# Side-chain replacements in a nanobody against an Actinomycetota methyltransferase domain-containing protein

The nanobody covers a surface of helices and loops on a methyltransferase domain-containing protein from Actinomycetota. Arginines are prominent there, alongside aromatic and small polar side chains. The structures are computed, and every effect on binding described here comes from calculation rather than experiment.

Target sequence: METDHTAVERRLLDEALRPGTIALDAGCGRTTRLRNYRDRIVRLVGIDADEEAGRANPYLDEFLPTDLDDPLPFEDASFDLVYANFVLEHLAHPDRAFTEWRRVLRPGGSLLLLTSNRASPLMAAADRLPERLRLSIKRRGAGAAERDVYPTRYLANTPRRLAQMAVAAGFEPISVECVGTLHRYGARVPGAARVLRTVERLLPVDRRSTIVAAYR

Starting nanobody: QVQLQESGGGLVQAGGSLRLSCAASGNTSNIDLYGWYRQAPGKERELVASIGSSGSTYYADSVKGRFTISRDNAKNTVYLQMNSLKPEDTAVYYCAADDKDNIFGNRYPNGGYPYWGQGTQVTVSS

Predicted starting complex, target first:
């Protein structure tokens, strides 16, 4: 029925979540999409560079202010799941982040991430716009607050580059899927969301705007 | 676009029970999560309970075992059953909802929810 990111994410989390799961939300912010699965997670630890946001997050059992480009403040093999929702495109050192995520995951633990796909032609075209204009379009179409939109670096943001970094860090892929999410930029404009959804469905799958990936 | 309307608030003695309702209207098929928040005088708004489209629930520690969140998808309504009420449960209770298109999870300042009701007063007397 629905092939959006929510359906893919749910399927992958259903496979990753086990009784007793201890999870890390890397780049948690002031809330988390793991809240939809919270009763399946025994302990949820959040890290984010934004201390005010993370301390306001009501779903976390623990929050540590942390720059994701730095070594993580955890011992080896501390977590069953690492979750990174739209974080990777903002990192200066995504290769180091993959290494640290592998390090803090237990054997058999999973990394689940959602991130922008730079191989998407609409995302590539948008990146040629001045940053002020790009942020303005995101605010008007999606309703996002300007302070909640971080600068993007796009250093790892194609399926091929993602796979290279994940394998180099010792991960094996469980699933790497591309889904369309550009319709959300038309949510406040009549008919725009349907048009964007239709345009994305006509693209080859690997050119759709969002990568949803699971590694082990 | 979603509209939320709370009902069921009122005055109750300590130890009593109330059931809050939140009726959702508009584009409700896209709702991914409902939540109940409360705000006591002079306090910040705080999460009480939430329920996802899969039925997954979460409760604040202060209400675990006393409050139950549930939903009736046929009626597009979410409920908060509040038992063993205490004076410290006195607050305005707000229904909130999130949809599938909020993929960042932190886009909105008030707990990350785009839709809110106007609130219903619950007063627990000693």
């Amino acid at each position: 029925m629905e092939t959006d990111h929510t359906a893919v994410e749910r399927r992958l989390l259903d496979e990753a979540l086990r009784p007793g799961t201890i999870a890390l939300d890397a780049g948690c912010g002031r809330t988390t999409r793991l809240r939809n699965y919270r009763d399946r997670i025994v302990r949820l630890v959040g890290i984010d560079a934004d201390e005010e946001a993370g301390r306001a997050n009501p779903y976390l059992d623990e929050f540590l202010p942390t720059d994701l480009d730095d070594p993580l403040p955890f011992e080896d093999a501390s977590f069953d799941l690492v979750y990174a929702n739209f974080v990777l495109e903002h990192l200066a050192h995504p290769d180091r982040a993959f290494t640290e995520w592998r390090r803090v995951l237990r054997p058999g633990g999973s990394l689940l991430l959602l991130t922008s796909n730079r191989a998407s032609p609409l995302m590539a075209a948008a990146d040629r716009l001045p940053e002020r204009l790009r942020l303005s379009i995101k605010r008007r179409g999606a309703g996002a607050a300007e302070r909640d939109v971080y600068p993007t670096r796009y250093l790892a943001n194609t399926p091929r580059r993602l796979a290279q970094m994940a394998v180099a860090a010792g991960f094996e892929p469980i699933s790497v899927e591309c889904v369309g999410t550009l319709h959300r930029y038309g949510a406040r404009v009549p008919g725009a969301a349907r048009v964007l959804r239709t345009v994305e469905r006509l693209l080859p799958v690997d050119r759709r705007s969002t990568i949803v990936a699971a590694y082990r | 676009q979603v509209q939320l309307q709370e009902s069921g608030g009122g005055l109750v003695q300590a130890g009593g029970s109330l059931r809050l309702s939140c009726a959702a209207s508009g584009n409700t098929s896209n709702i991914d999560l409902y939540g109940w928040y409360r705000q006591a005088p002079g306090k910040e708004r705080e999460l009480v309970a939430s329920i996802g489209s899969s039925g997954s629930t979460y409760y604040a520690d202060s209400v675990k075992g006393r409050f139950t969140i549930s939903r009736d998808n046929a009626k597009n309504t979410v409920y908060l059953q509040m038992n063993s009420l205490k004076p410290e449960d006195t607050a305005v209770y707000y229904c909130a909802a999130d949809d599938k298109d909020n993929i960042f999870g932190n886009r909105y300042p008030n707990g990350g929810y785009p839709y809110w009701g106007q609130g219903t007063q619950v007063t627990v007397s000693s």

Residues are numbered sequentially along each chain, not by an antibody convention. At the start, the binder's CDR1 meets target R33, R35 and N36, while CDR2 and a framework leucine cover target R38, D39, P58 and Y59. CDR3 also meets target R35 and extends to H5, N85, F86, H183 and R184. Each variant is built on the current lead and compared with it, beginning with the starting nanobody.

1. The replacements N30W, Y58H and N106G together come out behind in the prediction. In the current lead, binder Y58 in CDR2 rests against target R38 and Y59 and hydrogen-bonds to the backbone of target P58. Binder N30 has no steady partner, and N106 only grazes the target loop from G29 to T31. The variant cannot be placed reliably on the target, so its new contacts are unknown.

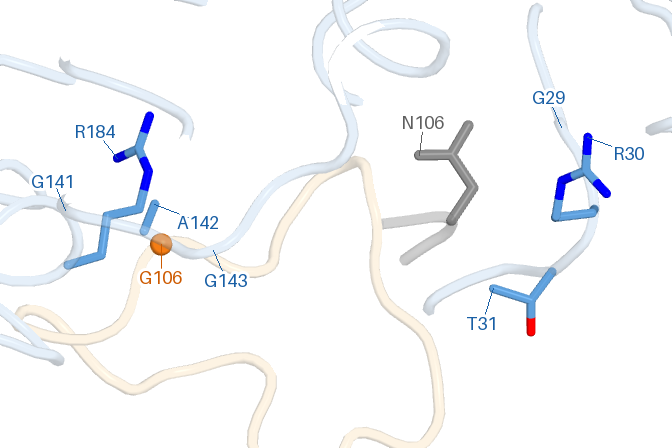
N106G is shown near target G29, R30 and T31, with the variant laid onto the earlier pose, the old side chain gray, the new residue orange and target residues blue. These views use one predicted model apiece and draw its polar contacts as dashes; the discussion ignores those that don't recur across predictions.

2. With N30W and Y58H alone, the predicted effect is again negative, so the loss does not require N106G. Histidine offers target R38 and Y59 a smaller, more polar ring than tyrosine does, and tryptophan adds considerable bulk to CDR1. Either could be responsible, but the binding geometry is too uncertain to say.

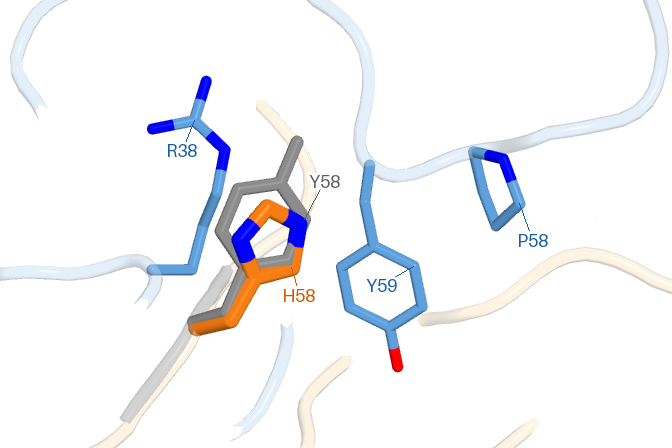
Y58H is shown beside target R38, P58 and Y59, with the variant laid onto the earlier pose.

3. Pairing N102D with N106G in CDR3 makes predicted affinity much lower. Binder N102 hydrogen-bonds to target R33 through its backbone, a bond that aspartate could in principle keep. The new charge, or the flexibility of glycine, may disturb the loop, although there is no dependable model of the complex to confirm this.

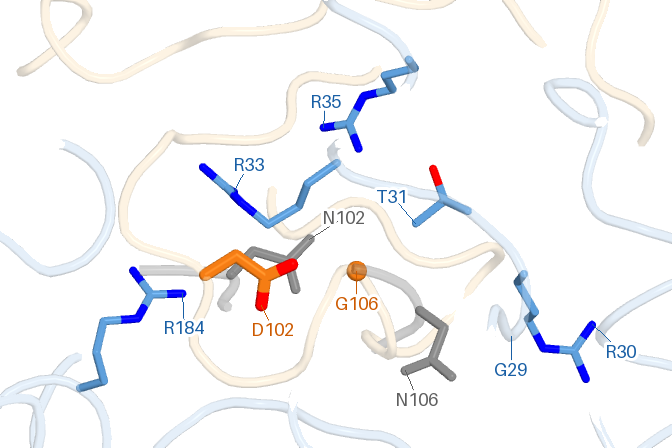
N102D and N106G are shown with target G29, R30, T31, R33, R35 and R184.

4. T57N with Y108G is predicted to be very harmful. Binder T57 uses its backbone to bond to target D39, while binder Y108 brushes target R30, A142 and G143. These contacts do not explain so large a loss, and the variant's placement is uncertain. One possibility is that the tyrosine helps CDR3 hold its shape.

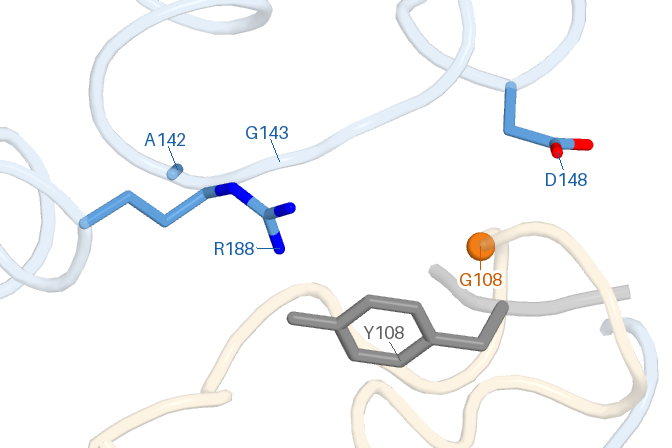
Y108G is shown near target A142, G143, D148 and R188.

5. A variant carrying L33I, N102D and N106G comes out far behind in the prediction. Binder L33 lies against target R35, but what isoleucine does there is unresolved for lack of a reliable pose. The two CDR3 replacements already give a large loss without it, so this result says little about L33I.

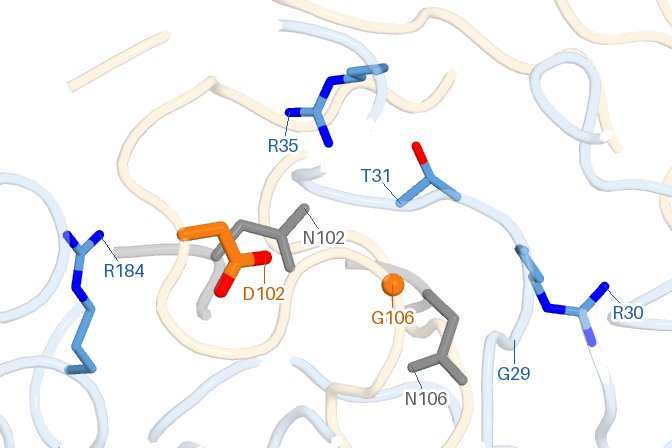
N102D and N106G are shown among target G29, R30, T31, R35 and R184.

6. When K100E, F104Y and Y108G are combined, predicted affinity decreases sharply. In the current lead, the backbone of binder K100 bonds to target H5, and binder F104 sits against target F86 and R184. The variant reverses a charge, adds a hydroxyl and removes a ring within one loop. It yields no trustworthy pose, and the effects cannot be separated. The starting nanobody remains the current lead.

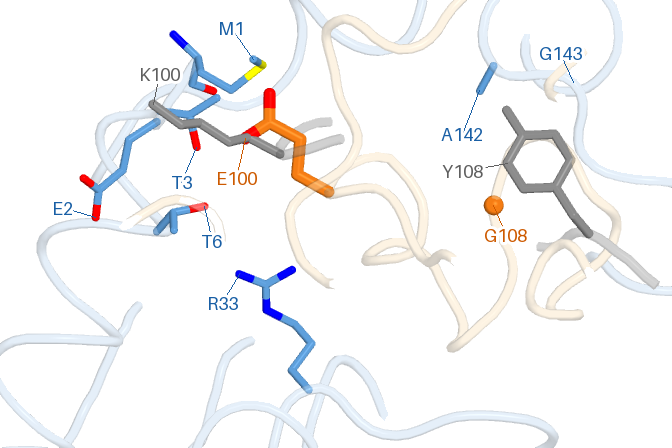
K100E and Y108G are shown with target M1, E2, T3, T6, R33, A142 and G143.

7. With S29D, L33I and F104E, predicted affinity is much higher. Binder E104 keeps the contact that phenylalanine makes with target F86, adds a backbone hydrogen bond to target N85 and forms a salt bridge with target R184. Glutamate plausibly suits this site because its methylene groups can lie against a ring while its carboxylate pairs with arginine. Binder I33 meets target R35 as leucine does, and position 29 has no steady contact before or after. The gain comes despite losing the salt bridge from binder D32 to target R33 and the bond from binder T57 to target D39. F104E is the likeliest cause, though it is not isolated. All three replacements are carried forward.

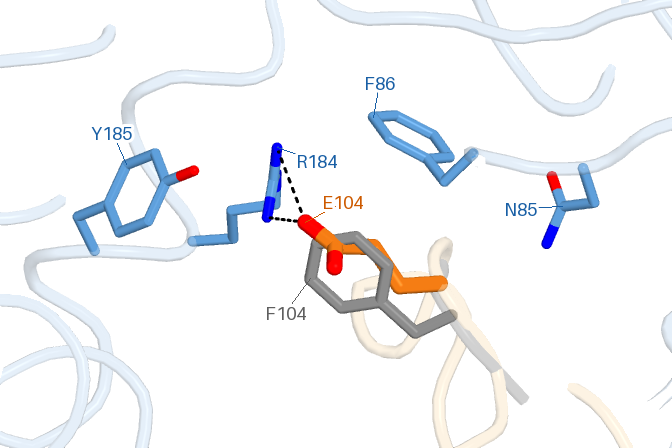
F104E is shown with target N85, F86, R184 and Y185.

8. For N30K, I103V and P109W, the predicted effect is strongly negative. Binder I103 nestles among target H5, F86, L114 and R184, and the shorter valine may fill that space less well. Binder P109 only skims target R30, A145 and D148, but replacing it removes a backbone restraint and adds bulk. Lysine at position 30 also brings positive charge toward an arginine-rich target. With no reliable pose, these remain conjectures.

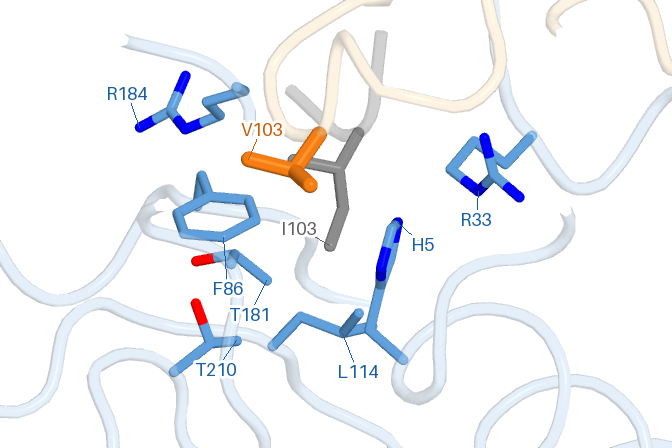
I103V is shown among target H5, F86, L114, T181 and R184.

9. The combination of G52S, Y58F and I103P comes out ahead in the prediction. Binder S52 settles against target N36, which glycine hardly reaches. Binder F58 gives up the hydrogen bond to target P58 but lays its ring against that proline as well as target R38 and Y59. Binder P103 keeps the contacts with target H5, F86 and R184 and the backbone bond to N85, trading L114 for T181. Proline may stiffen CDR3 while preserving nonpolar contact. Elsewhere, binder D32 and T57 regain their bonds, and binder S50 loses its hydrogen bond to target Y59. No single replacement can be credited, and all three enter the current lead.

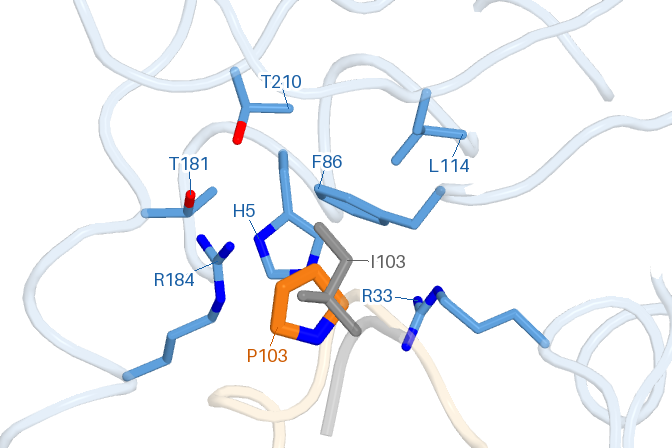
I103P is shown among target H5, F86, L114, T181 and R184.

10. S50L, P114Y and Y115Q together lower predicted affinity greatly. Binder S50 now makes only glancing contact with target Y59, and leucine may be too large for that spot. Binder P114 and Y115 have no steady target partners, so any effect there may act through the base of CDR3. The variant's position on the target is uncertain, leaving the cause open.

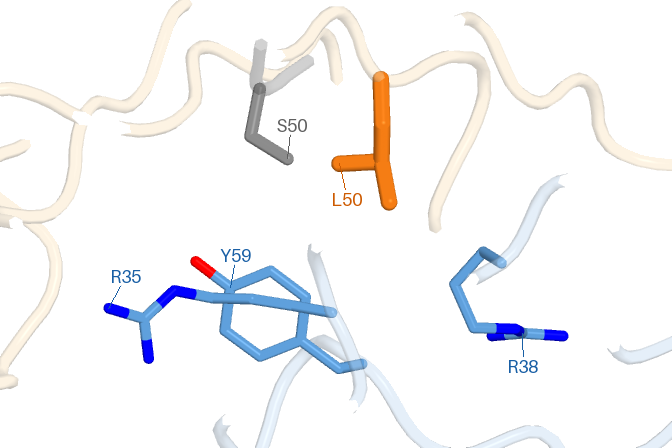
S50L is shown near target R35, R38 and Y59.

11. S56A with Y108F is predicted to be strongly harmful. Each replacement removes a hydroxyl. In the current lead, binder S56 hydrogen-bonds to target D39 and to the backbone of target N36 and R38, whereas alanine makes only faint contact. Binder Y108 by now bonds to target R188, while F108 finds no steady partner. The bonds from binder T57 to target D39 and from binder D101 to target H183 also disappear. The loss of this polar network probably explains the result, although the share of each hydroxyl is unknown.

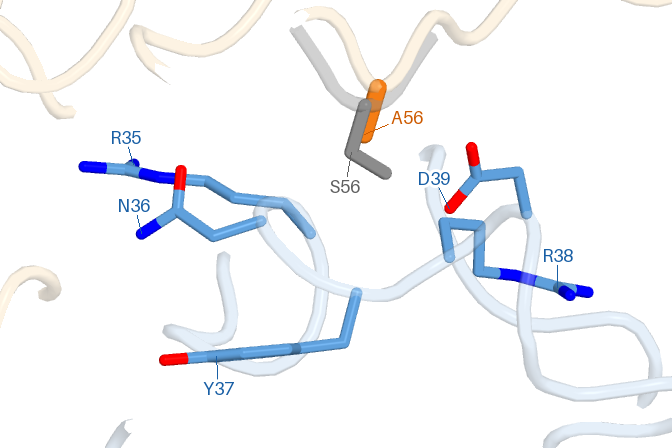
S56A is shown beside the target segment from R35 to D39.

12. Introducing D29F, F58Y and Y108F puts the variant far behind in the prediction. Binder F29 gains a bond between its backbone and that of target M1, and binder Y58 recovers the hydrogen bond to target P58. Binder F108 leans on target G143 in place of the bond to R188, and binder D101 again loses its hydrogen bond to target H183. Added hydrogen bonds evidently do not guarantee a gain. Y108F is shared with the previous variant and is therefore a suspect, but exchanging aspartate for a possibly exposed ring at position 29 may also be costly.

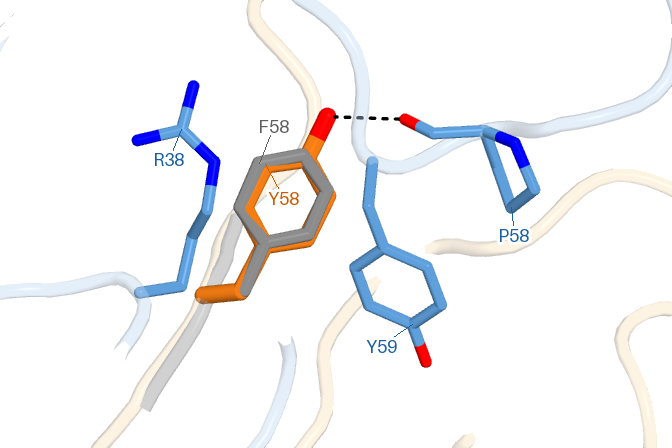
F58Y is shown beside target R38, P58 and Y59.

13. With K100G and R107S, predicted affinity increases. In the current lead, binder K100 only grazes target E2, H5 and T6, whereas G100 forms a backbone hydrogen bond to H5. Binder R107 and its serine replacement both make only light contact around target A144 and A145. Elsewhere, binder N30 now lies against target M1 and bonds to the backbone of M1 and E2, while binder D101 loses its packing against target H183. Removing two long, positive, little-used side chains may ease crowding or repulsion near the target's arginines. Both replacements are kept.

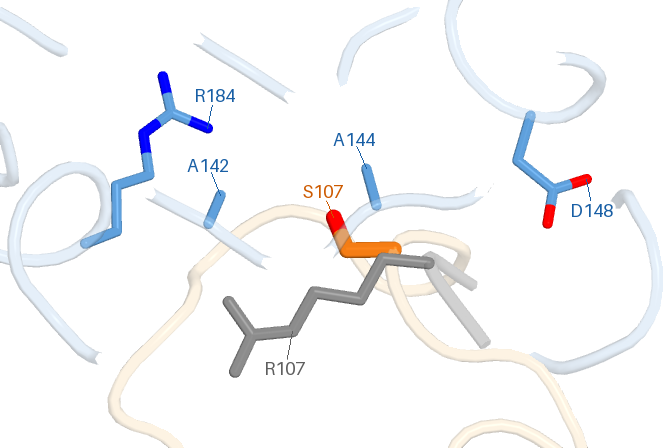
R107S is shown with target A142, A144, D148 and R184.

14. P103T, E104S and N106Q have a large negative predicted effect. Binder T103 and S104 retain only marginal contact around target N85 and F86, and the salt bridge to target R184 is gone. In the current lead, binder N106 fits against target G29 and T31 and bonds to the backbone of C28, R30 and T31. The longer glutamine bonds to the backbone of target A142 instead. Binder N30 also loses its hydrogen bonds, and binder I33 its contact with target N36. The variant appears to loosen several anchors at once and is set aside.

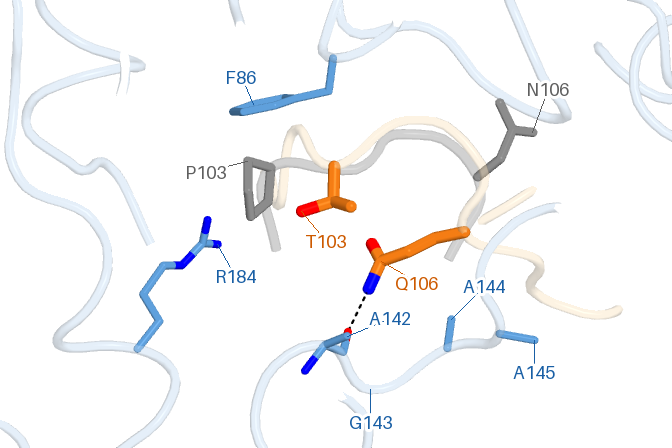
P103T and N106Q are shown with target F86, A142 to A145 and R184, with the old binder laid onto the new pose.

The best design overall is variant 13, which carries S29D, L33I, G52S, Y58F, K100G, I103P, F104E and R107S. It comes out far ahead of the starting nanobody in the prediction, and its interface is modelled with confidence.

Final nanobody: QVQLQESGGGLVQAGGSLRLSCAASGNTDNIDIYGWYRQAPGKERELVASISSSGSTFYADSVKGRFTISRDNAKNTVYLQMNSLKPEDTAVYYCAADDGDNPEGNSYPNGGYPYWGQGTQVTVSS

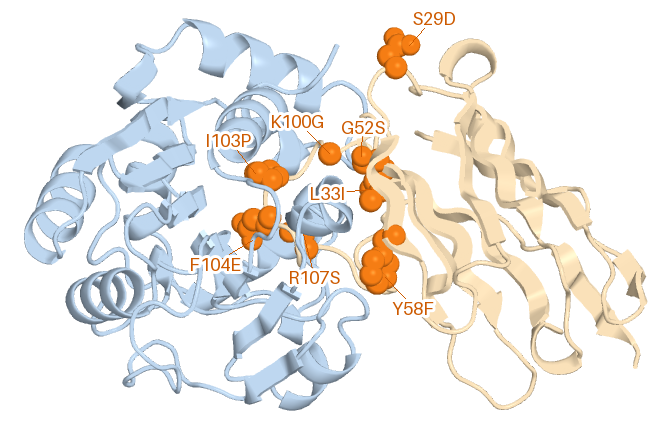
The whole final complex is shown with the target pale blue, the binder pale orange and the side chains that differ from the start as orange spheres.

Because the replacements come in groups, what this target wants at each position is an inference. In CDR3, the predictions favor a compact nonpolar residue, proline, at binder position 103 against target H5 and F86, followed by a glutamate at 104 to pair with target R184. They favor asparagine at 106 for the target backbone around R30, aspartate at 101 for target H183 and R197, tyrosine at 108, and small uncharged residues at 100 and 107.

Along the target stretch from R33 to D39, the favored design pairs binder D32 and D98 with target R33 and R35, sets binder I33 and Y113 against target R35, and uses serines at 52 and 56 for hydrogen bonds. Binder L47 and F58 provide nonpolar cover for target P58 and Y59, and binder N30 holds the start of the target chain.

The predictions disfavor combinations that strip the hydroxyls from binder positions 56 and 108, put glycine at 106 or 108, place small polar residues at 103 and 104, or add bulk at 30, 50, 109 or 114. Overall, they favor acidic side chains facing the target's arginines, nonpolar ones against its rings, and short polar ones along its exposed backbone.